The starting design is an antibody Fv set against a glycosyl transferase family 3 N-terminal domain-containing protein from unclassified candidate division NC10.

Target, possibly a single domain: MEENGIVELTRDEIVEMIERGAKHRLNMSARQLVEAYRSGRLENPGAVADLLAFASLLLESDPLFVPA

Starting binder: VH: QVQLQQSGPELVKPGASVKISCKASGYTVTDYFLSWVKQRPGEGPEWIGRIHLGYGVKSSTGKFKDKATLTADKSSNTAYIHLSSLTSEDSAVYFCARLDGDLAFDYWGQGTTLTVSS VL: DIQMTQSPASLSASVGEAVTITCRLSENTNGFVAWYQQKQGKSPQLLVYRASDLEEGVPSRFSGSGSGTQFSLKINSLQPEDFGTYYCQHWSLFSITFGGGTKLEIK

Numbering is sequential along each chain. Binder residues are marked VH or VL; unmarked residues belong to the target.

VH F33, VH L103, VL F32 and VL W91 cover a helical stretch from A49 to L57, and VH R50 hydrogen-bonds to S56. On one flank, VH Y55 and VH V57 reach L9. On the other, VL N30 and VL L93 meet Y37, while VL F94 rests against E60 and F65.

All structures and binding outcomes here are computed, not measured. Each step is compared with the incumbent, the best design so far.

## Step 1: VL 29

If the binder carried VL T29V, would its predicted binding get stronger? No, it would stay about the same. This CDR-L1 threonine only brushes Y37, and valine makes no consistent contact, so little seems to depend on the hydroxyl. The incumbent stays.

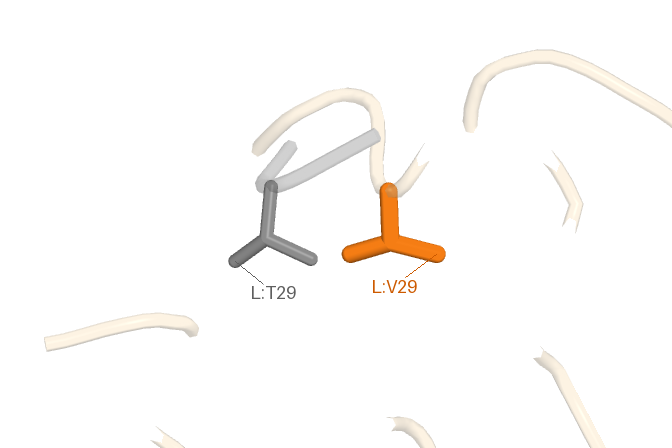
VL T29V has no target residue near enough to draw; close-ups show old side chains in gray, new ones in orange and target residues in blue. Throughout, dashed lines are the polar contacts of just the one model drawn; the discussion ignores those that don't recur across predictions.

## Step 2: VH 102 and VL 32

What would you expect from VH D102E with VL F32L? Expect weaker binding, so neither is kept. Both acids in CDR-H3 merely graze the target. The CDR-L1 phenylalanine lies against P45 and L52, whereas leucine only skims Y37. Losing that nonpolar cover is a plausible cause, though the mutations are not separated.

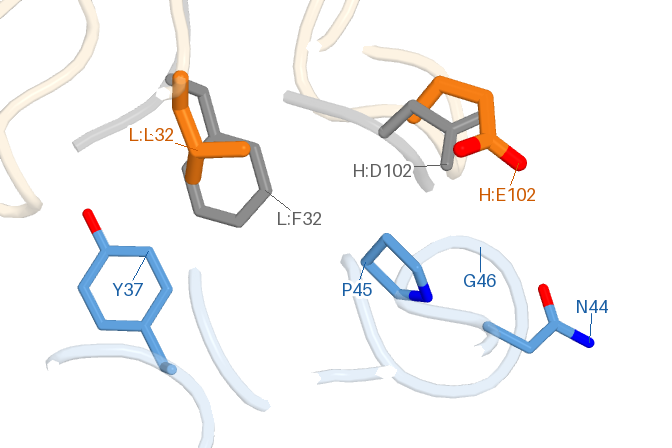
VL F32L and VH D102E appear with Y37, N44, P45 and G46, the old binder laid onto the new pose.

## Step 3: VH 33 and 103, VL 32 and 93

Do VH F33Y, VH L103R, VL F32L and VL L93I together affect predicted binding? They seem to: it weakens greatly, and the set is dropped. All replace nonpolar contact residues, and the variant cannot be placed reliably. A charge facing A49 or a hydroxyl near A53, F54 and L57 could be costly, but no single mutation can be blamed.

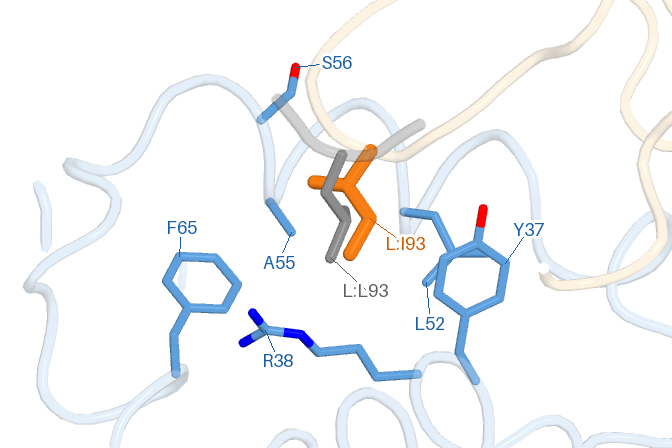
VL L93I is shown with Y37, R38, L52, A55, S56 and F65.

## Step 4: VL 91

If we make VL W91Y, do we lose predicted affinity? Yes, it falls. In CDR-L3, tryptophan spreads over L52, A53 and S56, while tyrosine makes only glancing contacts with Y37, L52 and A53. The larger ring system probably fills this space better, and it stays.

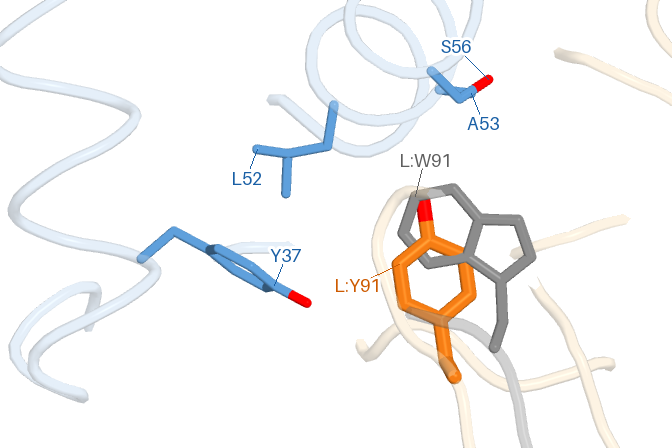
VL W91Y is shown with Y37, L52, A53 and S56.

## Step 5: VH 57 and 103

With VH V57M and VH L103W, would modelled binding get stronger? No, it would weaken, and the incumbent holds. The valine touches L9 and L57, and the leucine touches A49. Both replacements are larger and may crowd these sites, but without a dependable model of the complex that is a guess.

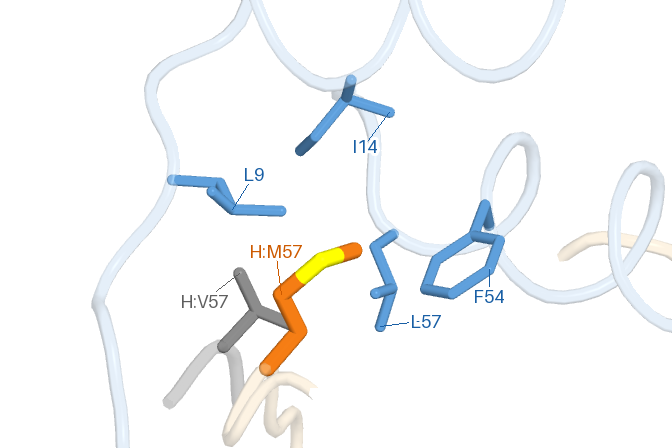
VH V57M is shown with L9, I14, F54 and L57.

## Step 6: VH 50

What would you expect from VH R50H? Expect roughly unchanged binding, which leaves the incumbent in place. Histidine gives up the CDR-H2 arginine's hydrogen bonds to S56 and only grazes S56 and L57. Those bonds appear dispensable here, or are perhaps offset as VL L93 gains contact with F65 and VL F94 with S56.

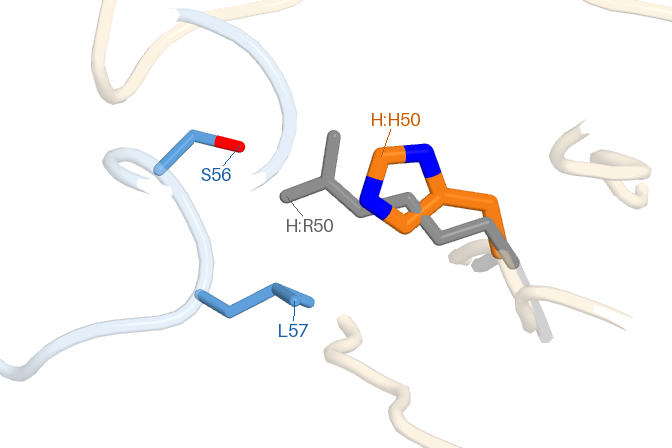
VH R50H is shown with S56 and L57.

## Step 7: VL 53 and 92

Does pairing VL D53S with VL S92G affect predicted binding? It seems to: binding improves, and this becomes the incumbent. VL 53 in CDR-L2 has no lasting contact either way, and VL 92 in CDR-L3 still just brushes Y37. Nearby, VL N30 gains packing against Y37 and a hydrogen bond to its backbone. Step 1 produces those same contacts without benefit, so the cause is unclear.

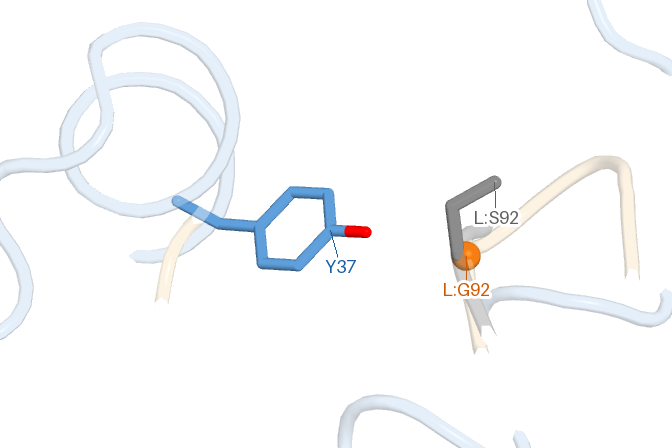
VL S92G is shown with Y37.

## Step 8: VH 53, 54 and 57, VL 93

If we make VH L53P, VH G54K, VH V57L and VL L93I, do we lose predicted affinity? No, we gain it, and all are carried forward. In CDR-H2, proline stays clear of the target, lysine just reaches I6, and the new leucine keeps contact with the target's L57 but not L9. VL I93 trades L52 for F65 while retaining Y37, A55 and S56. Proline may steady the loop, but the credit cannot be divided.

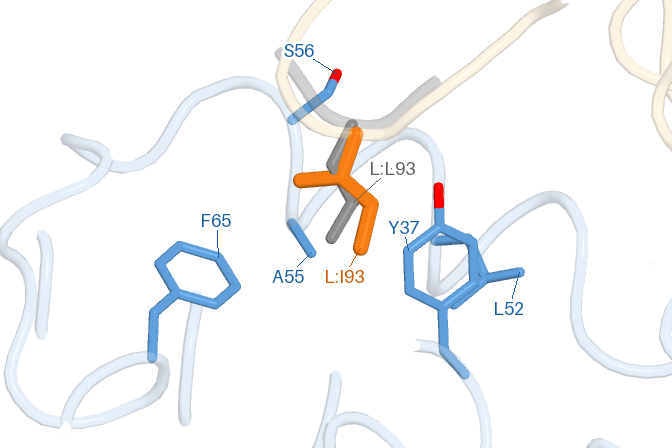
VL L93I is shown with Y37, L52, A55, S56 and F65.

## Step 9: VH 33 and 55

If the binder carried VH F33L and VH Y55H, would predicted binding strengthen? No, it would weaken, so both are discarded. Leucine in CDR-H1 preserves the contacts with A53 and L57. Histidine keeps L9 but loses F54. The missing aromatic contact may matter, as may the smaller side chain at VH 33.

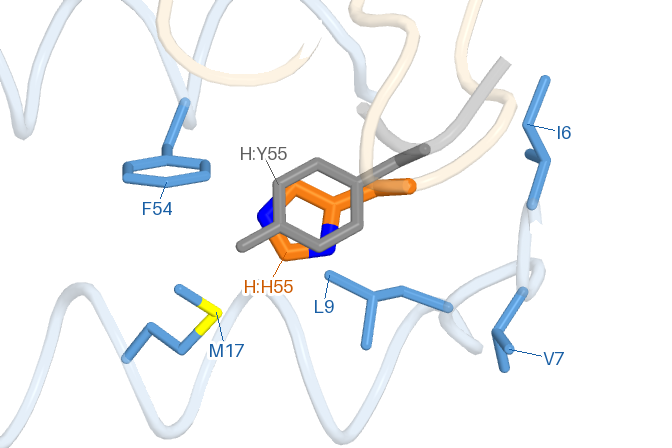
VH Y55H is shown with I6, V7, L9, M17 and F54.

## Step 10: VH 59 and VL 93

What would you expect from VH S59T with VL I93Y? Expect much weaker binding; the incumbent stays. Threonine, like serine, only skims S56. Tyrosine keeps isoleucine's neighbours and adds L52, but the backbone hydrogen bond from VL 93 to Y37 disappears. The bulky ring may displace the loop, although the threonine's share is unknown.

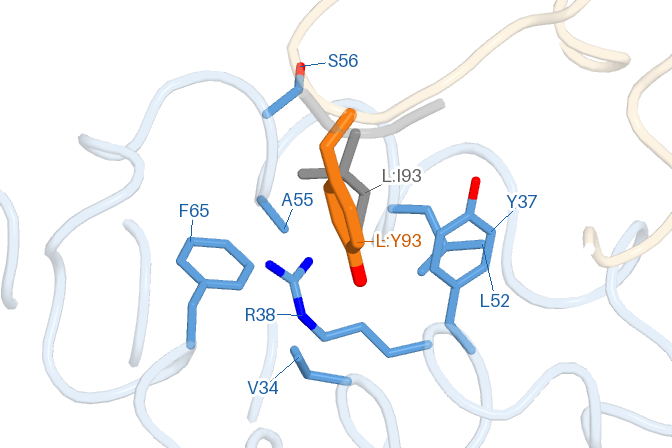
VL I93Y is shown with V34, Y37, R38, L52, A55, S56 and F65.

## Step 11: VH 103 and 104, VL 31 and 94

Do VH L103G, VH A104S, VL G31N and VL F94H affect modelled binding? They seem to: it weakens sharply, and none is kept. Glycine abandons A49, serine stays off the target, and asparagine just reaches P45. Histidine retains E60 and F65, adding S56 and a hydrogen bond to the L58 backbone. However, the binder shifts, and VL N30 loses its bonds to the Y37 and L42 backbones. The new contacts apparently cannot compensate.

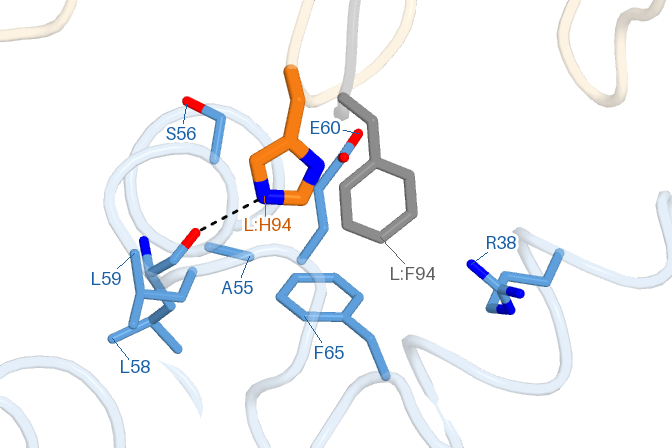
VL F94H is shown with R38, A55, S56, L58, L59, E60 and F65.

## Step 12: VH 55 and VL 30

If we make VH Y55P and VL N30R, do we lose predicted affinity? Yes, it falls steeply, and the incumbent remains. No trustworthy placement emerges. Proline removes the aromatic ring lying against L9 and F54, while a long arginine may be unable to copy asparagine's short reach to the Y37 and L42 backbones. Either could be responsible.

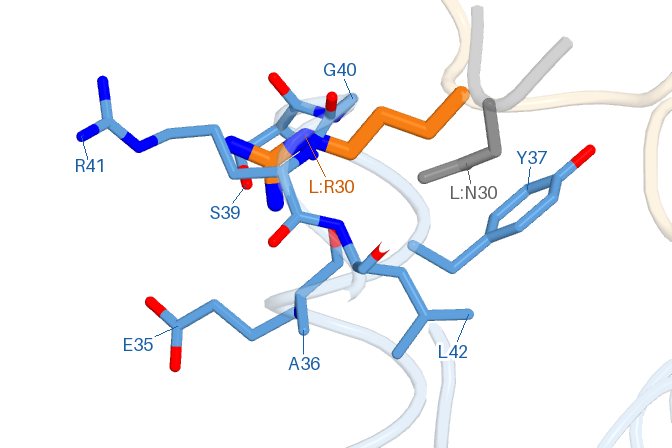
VL N30R is shown with target residues including Y37, G40, R41 and L42, the variant laid onto the earlier pose.

## Step 13: VL 93

With VL I93H alone, would predicted binding get stronger? No, it would weaken greatly, so isoleucine stays. The backbone hydrogen bond to Y37 survives, but packing against Y37, A55, S56 and F65 vanishes. Together with step 10, this suggests that the pocket prefers a branched aliphatic side chain to a ring with polar atoms.

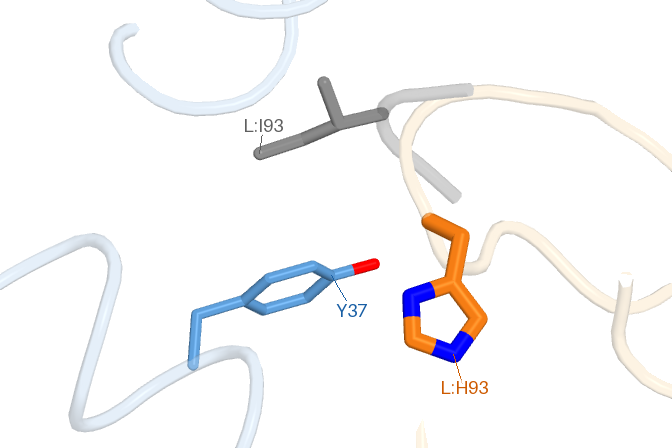
VL I93H is shown with Y37, the old binder laid onto the new pose.

## Step 14: VH 50 and VL 93

What would you expect from VH R50T with VL I93H? Expect far weaker binding, and neither is retained. Threonine is probably too short to reach S56 as arginine does, but the variant's position is too uncertain to tell. Since VL I93H is so damaging alone, this says little about VH R50T.

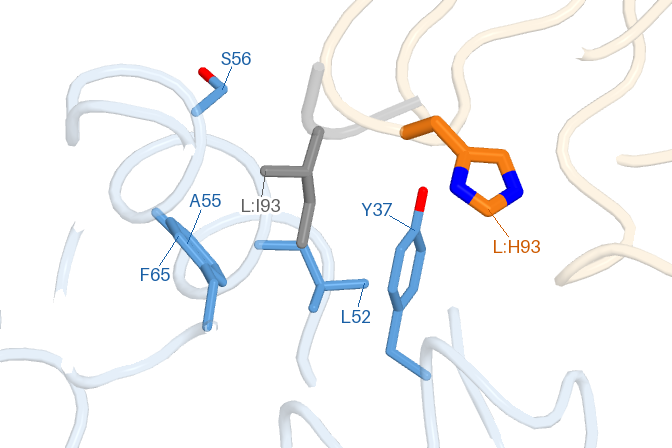
VL I93H is shown with Y37, L52, A55, S56 and F65, the variant laid onto the earlier pose.

## Step 15: VH 58

Does VH K58T affect predicted binding? It seems to: binding improves, giving a new incumbent. Lysine has no stable contact, and threonine only brushes the target's L57. However, VH R50 and VH S59 both gain hydrogen bonds to the S56 backbone, so threonine may help by positioning CDR-H2.

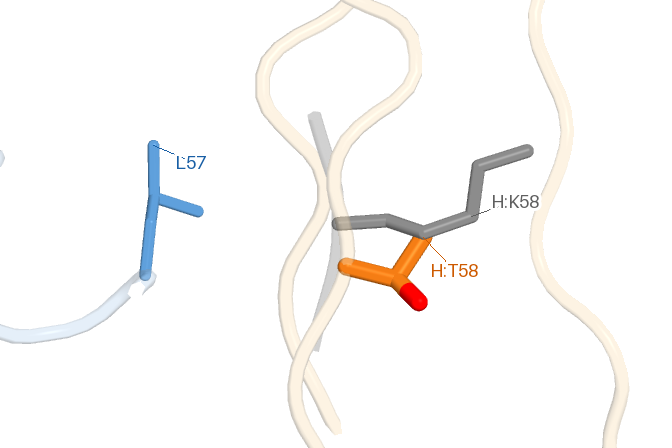
VH K58T is shown with the target's L57.

## What the target wants

The best design carries VH L53P, G54K, V57L and K58T with VL D53S, S92G and L93I. It is predicted to bind far better than the start, with a confidently modelled interface.

Final binder: VH: QVQLQQSGPELVKPGASVKISCKASGYTVTDYFLSWVKQRPGEGPEWIGRIHPKYGLTSSTGKFKDKATLTADKSSNTAYIHLSSLTSEDSAVYFCARLDGDLAFDYWGQGTTLTVSS VL: DIQMTQSPASLSASVGEAVTITCRLSENTNGFVAWYQQKQGKSPQLLVYRASSLEEGVPSRFSGSGSGTQFSLKINSLQPEDFGTYYCQHWGIFSITFGGGTKLEIK

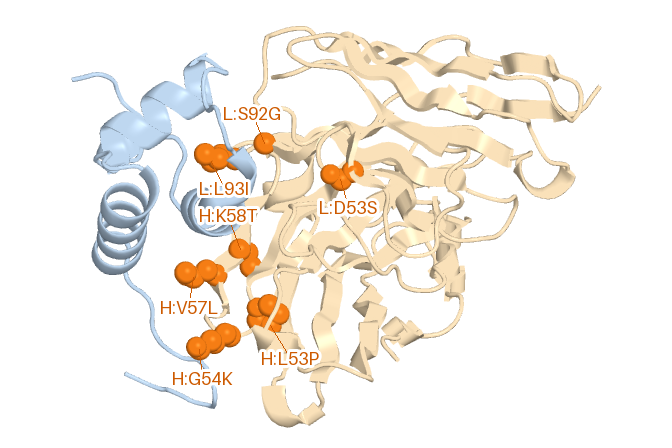
The final complex shows the target in pale blue, the binder in pale orange and side chains that differ from the start as orange spheres.

The predictions favor nonpolar cover over the helix from A49 to L57. The clearest preferences are tryptophan at VL 91 and isoleucine or leucine at VL 93. Evidence from combined mutations also supports keeping phenylalanine at VH 33, VL 32 and VL 94, tyrosine at VH 55 and leucine at VH 103.

Around that core, the models favor polar groups that meet the target's backbone: VL N30 at Y37 and L42, and VH S59 and the more replaceable VH R50 at S56, with threonine at VH 58 alongside. In the final model, VH K54 also pairs backbone to backbone with V7, and VH L57 touches L9 and the target's L57.

The predictions argue against a smaller ring at VL 91 and histidine at VL 93. More tentatively, avoid tyrosine at VL 93, a smaller side chain at VL 32 or VH 55, a long charged one at VL 30, and glycine, arginine or tryptophan at VH 103.